Designing a minibinder against an Alistipes metal-binding protein

A lone tryptophan sits near the start of the target chain, within a site built from hydrophobic helix faces, charged side chains and neighbouring loops. The target is the Zn/Mn-family solute-binding protein of an Alistipes metal ABC transporter, or possibly one domain of it. Every structure and change in binding described here comes from computation, not observation.

Target sequence: AHGVDPHIWTSPRALQKMAQNAYAAIRRAYPDSAKYETNYKRLQADLRALDARTGEKIAQSSIEYFIIYHPALTYYARDYGIRQVAIEADGKEPSAKRLTQVIRQAREDGVRRILYQNQFPASSVEIIARDIDAEYVEVDPLREDAIANIDAITDIITRR

Starting binder, a helical protein of 85 residues: MLKIDSLGGLFIVLVRLIKEDDDDELEEDAKQFLKYIKEVEDDDDEEAEEKLLEIFEKIAGKKFSEKVVEAIIKSFFKLEDEVKQ

Here is the predicted structure of the unmutated complex.
Amino acid sequence: AHGVDPHIWTSPRALQKMAQNAYAAIRRAYPDSAKYETNYKRLQADLRALDARTGEKIAQSSIEYFIIYHPALTYYARDYGIRQVAIEADGKEPSAKRLTQVIRQAREDGVRRILYQNQFPASSVEIIARDIDAEYVEVDPLREDAIANIDAITDIITRR
Amino acid sequence: MLKIDSLGGLFIVLVRLIKEDDDDELEEDAKQFLKYIKEVEDDDDEEAEEKLLEIFEKIAGKKFSEKVVEAIIKSFFKLEDEVKQ
């Protein structure tokens, strides 16, 4: 609500810490639960694997940044050392100057995709994508299967 | 102020930690919780925030004591502050 991206669960590393902290509380109260321990170990293994393959795929792609309308992937971008270039400015539609700047850089760099969330106006994204001959692709930072979701986001960002 | 809009991420993790085979009630609760989060249009909507917290506590309270639920929520808010720096 005040401009800080709340989507920490787009970071596999933050997800690992979330799981660790939640499980610590659970384990303290239920130290003999084989079910919770099994689920926790599997989740951590899955998240460590996700972190490794996400980092590898981004590194192999050599991308330096991605364009997104609303900055919903801040912590994902931070974890893997790429820039999130947001079209929206401080919760508002971008100025003409901002749009021109983003379009110019995107053309020079051959950007092929612009990301957006369904609840935001697609018309601005469509106009920009058309101008640079890029596709616009919907992403959802919050899905039931966070691991599959991060895989899908990574594919969108890194595919040719 | 409660950071209710971030509870979706915590809930995803919690579901993975507590999931049992054939837990249809938990799966349906998870779908409804995530749907409600996505329907909140104004993150300053105190009624939506209160309802989200109530739903979270209802689901978690089926598996854990109030003390455990409070510890999970507290640790999440502390982590959230650390990550957002």

The binder lays its first and fourth helices against the target surface around Met18, Ala22 and Ile26, while its second helix meets the target loop carrying Asp140 and Leu142. Mutations always refer to the binder. Each mutant is built on and compared with the working design, the best so far.

1. When K19S/E20Y/K63L is introduced, the predicted complex is far weaker. Binder Glu20, in the loop after helix 1, had a salt bridge with target Lys35; the tyrosine instead lies against target Asn39, Arg42 and Leu43 and hydrogen-bonds to Asp46. Binder Arg16 loses its own salt bridge to Asp46, and Ser19 loses the backbone hydrogen bond to target Asn39, while position 63 stays peripheral. The loop seems to have been reseated unfavorably, though no single mutation can be blamed.

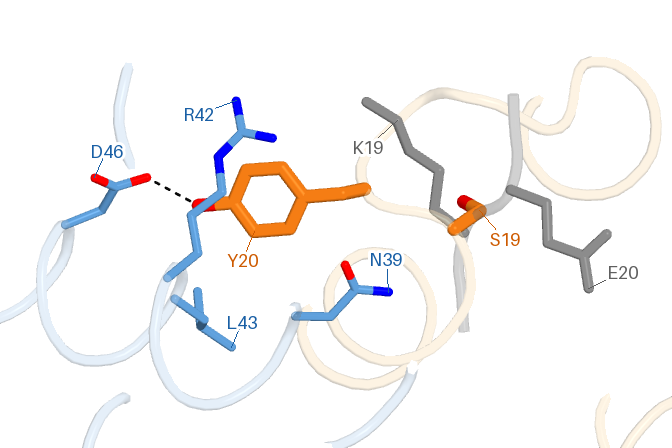
E20Y and K19S near target Asn39, Arg42, Leu43 and Asp46, with the old binder laid onto the new pose, old side chains gray, new ones orange and target residues blue. These views use one predicted model apiece and draw its polar contacts as dashes; the text follows the consensus of the predictions, so the two can differ.

2. Predicted binding by R16Y/I72V trails that of the working design. In helix 1, Tyr16 keeps the contact with target Leu43 and finds hydrogen bonds around Asp145, but cannot replace the arginine's salt bridge to Asp46. In helix 4, the shorter Val72 still touches target Ala22 but no longer reaches Ile26. Either loss could outweigh the new bonds.

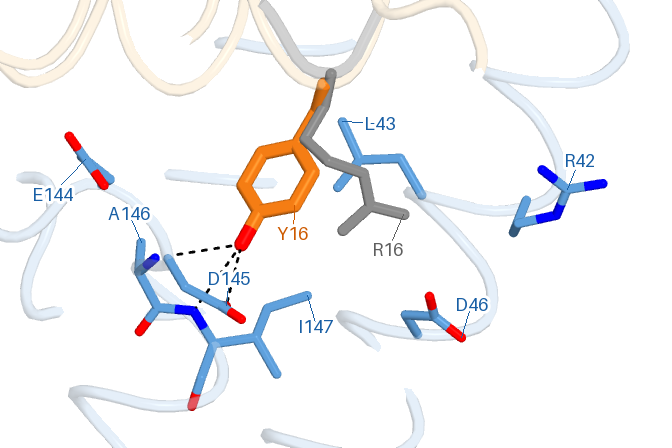
R16Y beside target Leu43, Asp46, Asp145 and Ile147.

3. For D5F/L14A/L17S, the prediction is a large drop in binding. The model cannot place this binder with confidence, so only the old contacts are informative. In helix 1, Asp5 and Leu14 only grazed the target, whereas Leu17 nestled among its Ala22, Ile26, Tyr40 and Leu43. A small polar serine suits that hydrophobic pocket poorly, making L17S the likeliest cause.

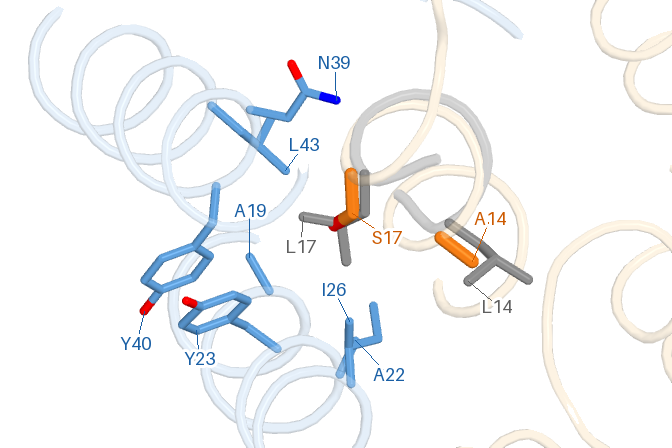
L17S and L14A with target Ala22, Ile26, Tyr40 and Leu43.

4. The D44E/I72Y/K84R mutant brings no real gain or loss in modelled binding, and is set aside. Near the binder's C-terminus, Arg84 trades packing against target Pro6 and Ile8 for hydrogen bonds to Tyr75 and the Asp5 backbone. Binder Tyr72 keeps target Ala22 but loses Ile26, and loop position 44 remains marginal. Gains and losses may simply cancel.

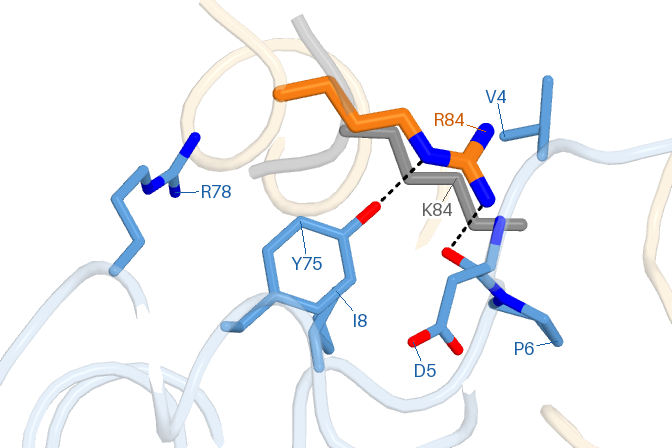
K84R among target Val4, Asp5, Pro6, Ile8 and Tyr75.

5. After K19R/F64L, the binder shows a gain in predicted affinity, and this becomes the working design. Both loop positions keep their partners: Arg19 bonds through its backbone to target Asn39, and Leu64 rests against target Ile26, Tyr30 and Tyr36. Nearby, binder Asp21 forms a salt bridge with target Lys35, and the backbone of binder Lys63 bonds to Tyr36. The smaller leucine may let this edge settle closer, but the two mutations are not tested separately.

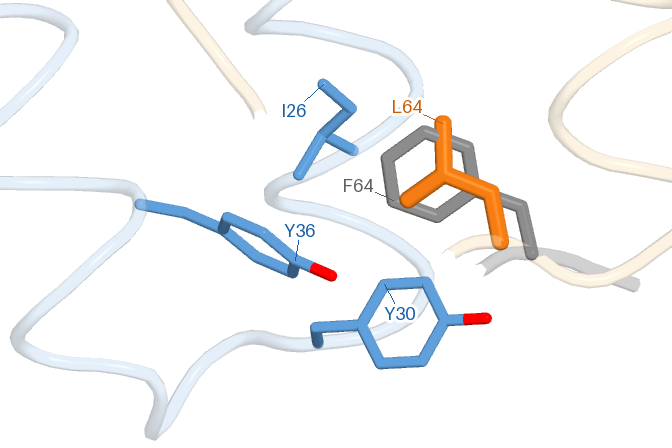
F64L against target Ile26, Tyr30 and Tyr36.

6. With D5E/R16H/I72L in place, the modelled complex is weaker. Binder His16 still touches target Leu43 but, shorter than arginine and mostly neutral, makes no salt bridge to Asp46. Binder Leu72 loses target Ile26, and Glu5 shifts from target Trp9 to Pro6. The recently gained bonds to target Lys35 and Tyr36 also disappear. Position 16 is again a suspect, although again it changes in company.

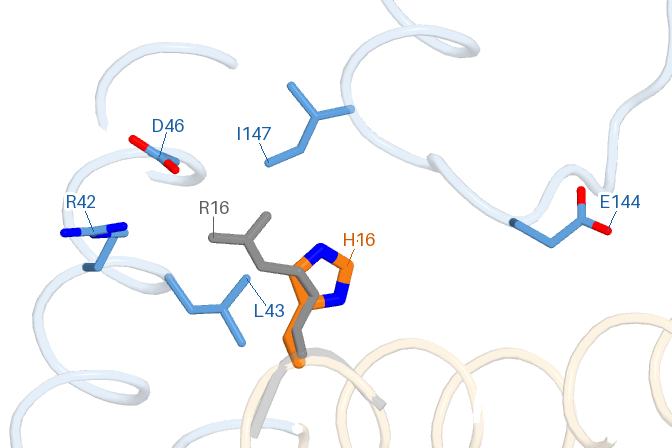
R16H near target Arg42, Leu43 and Asp46.

7. Computed binding by L14Y/L17A falls far short of the working design, and no reliable pose emerges. Alanine is nonpolar, but too short to span the target pocket from Ala22 to Leu43 as binder Leu17 did. Together with the serine mutant, this suggests the pocket needs hydrophobic bulk. Both mutants also alter binder Leu14, however, which hardly meets the target and could matter for the fold.

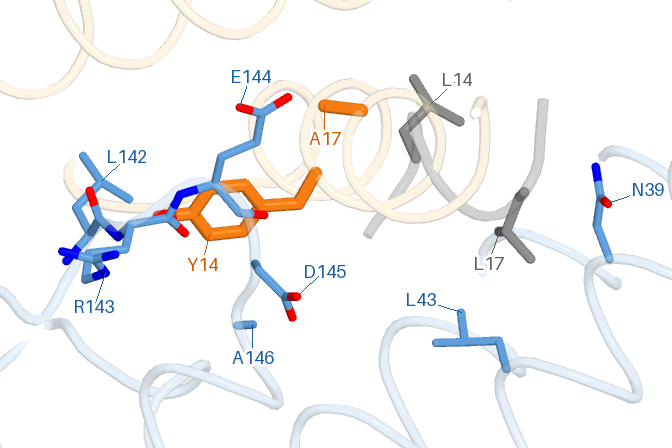
L17A and L14Y, laid onto the earlier design's pose, with target Asn39, Leu43, Leu142 and Glu144.

8. For K38P/D44N/L64M, the model calls a large reduction in binding. Lys38, in binder helix 2, made a salt bridge with target Asp140 and both packed against Leu142 and bonded to its backbone. Proline does none of this and probably distorts the helix. Binder Met64 also loses target Tyr36, while position 44 has no lasting contact before or after.

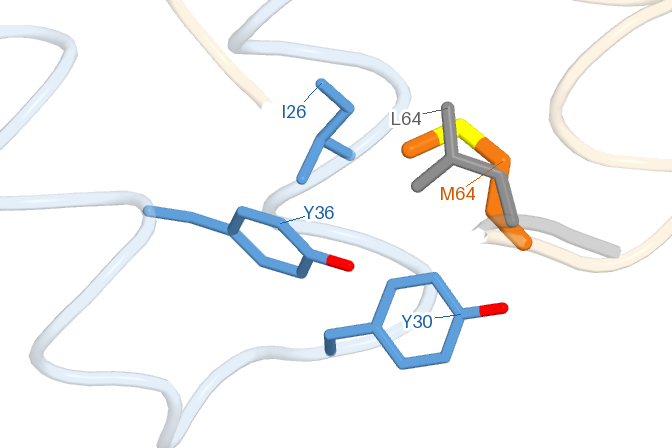
L64M beside target Ile26, Tyr30 and Tyr36.

9. The K38E mutant is predicted to bind worse, and is dropped. Here the position is changed alone, and the glutamate loses all stable contact with the target. A carboxylate should be repelled by target Asp140 and cannot donate a hydrogen bond to the Leu142 backbone, so this loop appears to want a positive donor.

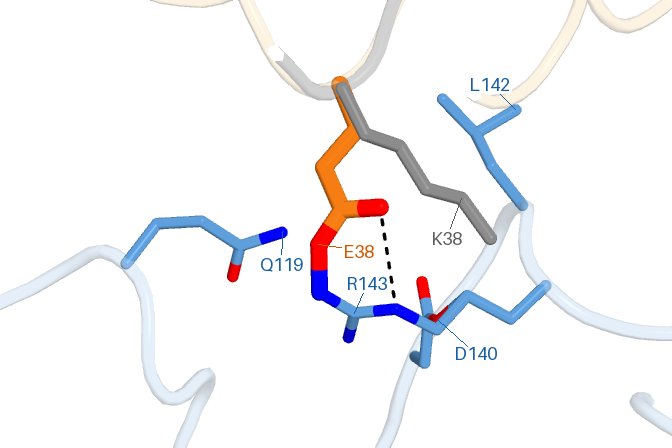
K38E with target Asp140, Leu142 and Arg143.

10. After D21L/A30D, the binder suffers a large loss in predicted affinity. Binder position 21 gives up its salt bridge with target Lys35, and the leucine turns up among target Ala22, Ile26, Tyr40 and Leu43, the pocket Leu17 uses in the working design. That implies a shifted pose, and the binder's hydrogen bonds from Arg19 to target Asn39 and from Lys38 to target Leu142 do break. In helix 2, Asp30 loses the alanine's faint contact with target Glu144, perhaps through charge repulsion.

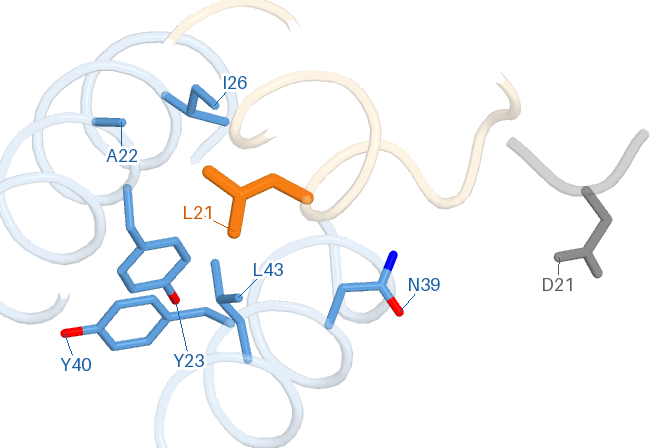
D21L with target Ala22, Ile26, Tyr40 and Leu43, the old binder laid onto the new pose.

11. When D5L/K38R is introduced, the computed complex is about as tight as before, so the working design stands. Binder Arg38 preserves the salt bridge to target Asp140 and the bond to the Leu142 backbone, as another positive donor should. Binder Leu5 adds target Pro6 to the existing Trp9 contact, without evident net benefit.

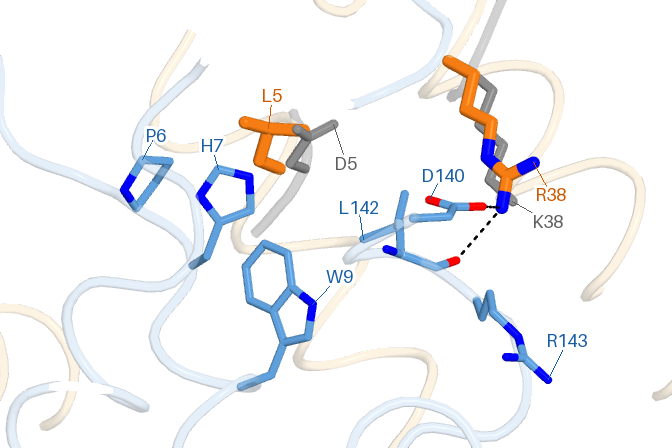
K38R and D5L with target Pro6, Trp9, Asp140 and Leu142.

12. Predicted binding by G8F surpasses that of the working design, and the mutation is kept. The glycine in binder helix 1 only brushed target Leu142; phenylalanine reaches both Leu142 and Trp9. Filling that gap with a hydrophobic ring plausibly explains the gain, which comes even though binder Leu34 loses its packing and Lys38 its hydrogen bond with target Leu142.

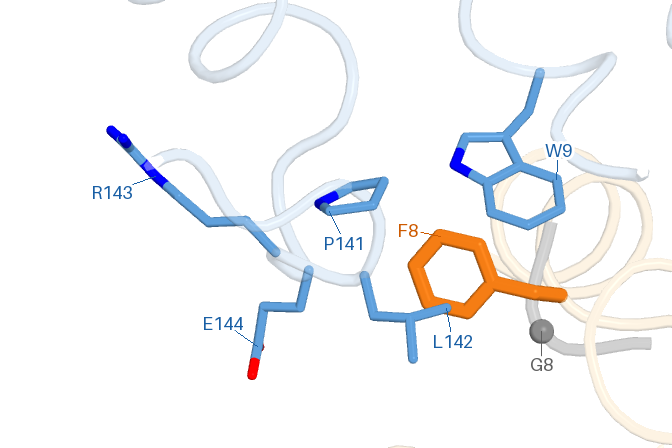
G8F with target Trp9, Pro141 and Leu142.

13. For D5L/K38R/V83M, the prediction is enhanced binding, and all three are carried forward. In helix 4, Met83 exchanges target Ile8 for Ala14 while keeping Tyr75 and a backbone bond to Arg78. Binder Arg38 restores the bond to the target Leu142 backbone, Leu5 extends to target His7, and Met1 settles against target His7 and His70. Since D5L/K38R was neutral earlier, V83M is a tempting explanation, but the pair may behave differently now that binder Phe8 is present.

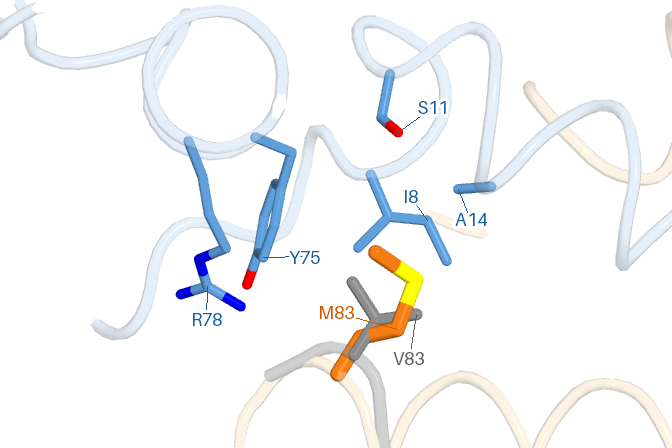
V83M among target Ile8, Ala14, Tyr75 and Arg78.

14. The F8M/L10V/E20R mutant binds worse in the model, and is discarded. Binder Met8 touches target Trp9 and Leu142 as phenylalanine did, though a flexible chain may fill the gap less well. Binder Arg20 brings positive charge close to target Lys35, and Val10 loses a slight contact with target Met18. The binder's Met1 also comes off the target, so the blame cannot be apportioned.

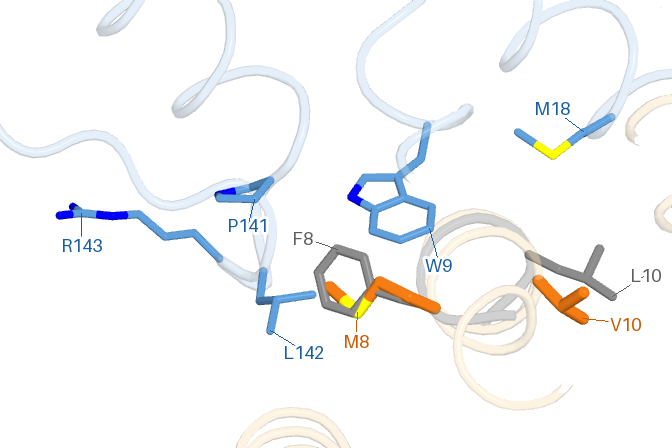
F8M and L10V with target Trp9, Met18 and Leu142.

15. After R38M, the binder shows a loss in expected affinity. Methionine is long but uncharged: the salt bridge to target Asp140 and the bond to the Leu142 backbone both go, leaving only a glancing contact. Alongside the glutamate result, this suggests that the positive, hydrogen-bonding tip is what counts at binder position 38.

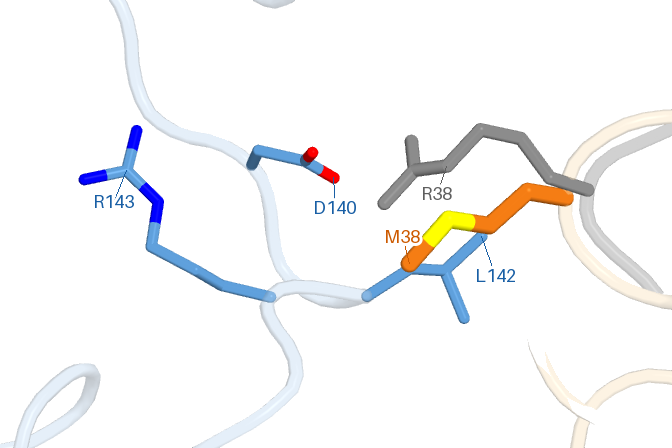
R38M beside target Asp140, Leu142 and Arg143.

16. With L79M/K84Q introduced, the predicted complex is essentially no different, and neither mutation is kept. In helix 4, Met79 retains target Lys17 and Met18 and adds Ala14. Binder Gln84 stays on target Val4, swapping Pro6 for a hydrogen bond to the Asp5 backbone. This end of the helix seems tolerant.

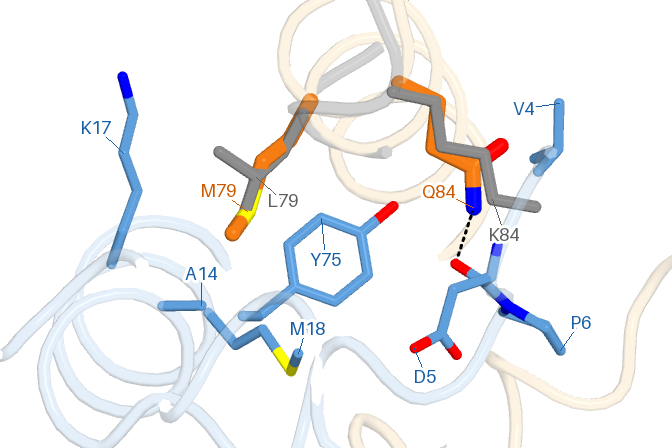
L79M and K84Q with target Val4, Asp5, Ala14, Lys17 and Met18.

The best design overall is mutant 13, which carries D5L/G8F/K19R/K38R/F64L/V83M. It is predicted to bind far better than the starting binder, with a confidently modelled interface.

Final sequence: MLKILSLFGLFIVLVRLIREDDDDELEEDAKQFLKYIREVEDDDDEEAEEKLLEIFEKIAGKKLSEKVVEAIIKSFFKLEDEMKQ

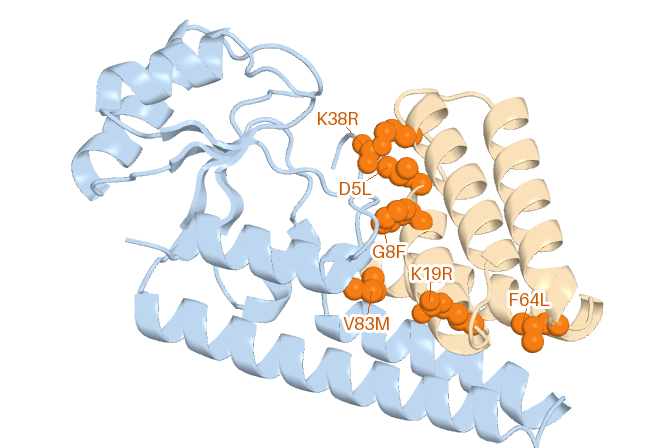
The final complex, with the target pale blue, the binder pale orange and side chains that differ from the start shown as orange spheres.

The predictions favor a broad hydrophobic face with well-placed charges at its edges. The best-supported preferences, from single mutations, are a large hydrophobic group such as phenylalanine at binder position 8, against target Trp9 and Leu142, and lysine or arginine at binder position 38, facing target Asp140.

Combined mutations point to leucine at binder position 17 for the target's Ala22/Ile26/Tyr40/Leu43 pocket, arginine at 16 for target Asp46, and aspartate at 21 for target Lys35. Binder Leu64 covers the target's Tyr30 and Tyr36, while nonpolar residues at binder positions 5, 13, 72, 76, 79 and 83 complete the face. Binder positions 79 and 84 appear to allow some variety.

The predictions argue against an acidic or neutral side chain opposite target Asp140 and, less certainly, against shrinking binder Leu17, putting positive charge beside target Lys35, or adding bulky hydrophobic residues to the loop after binder helix 1, where new contacts come with a disturbed pose.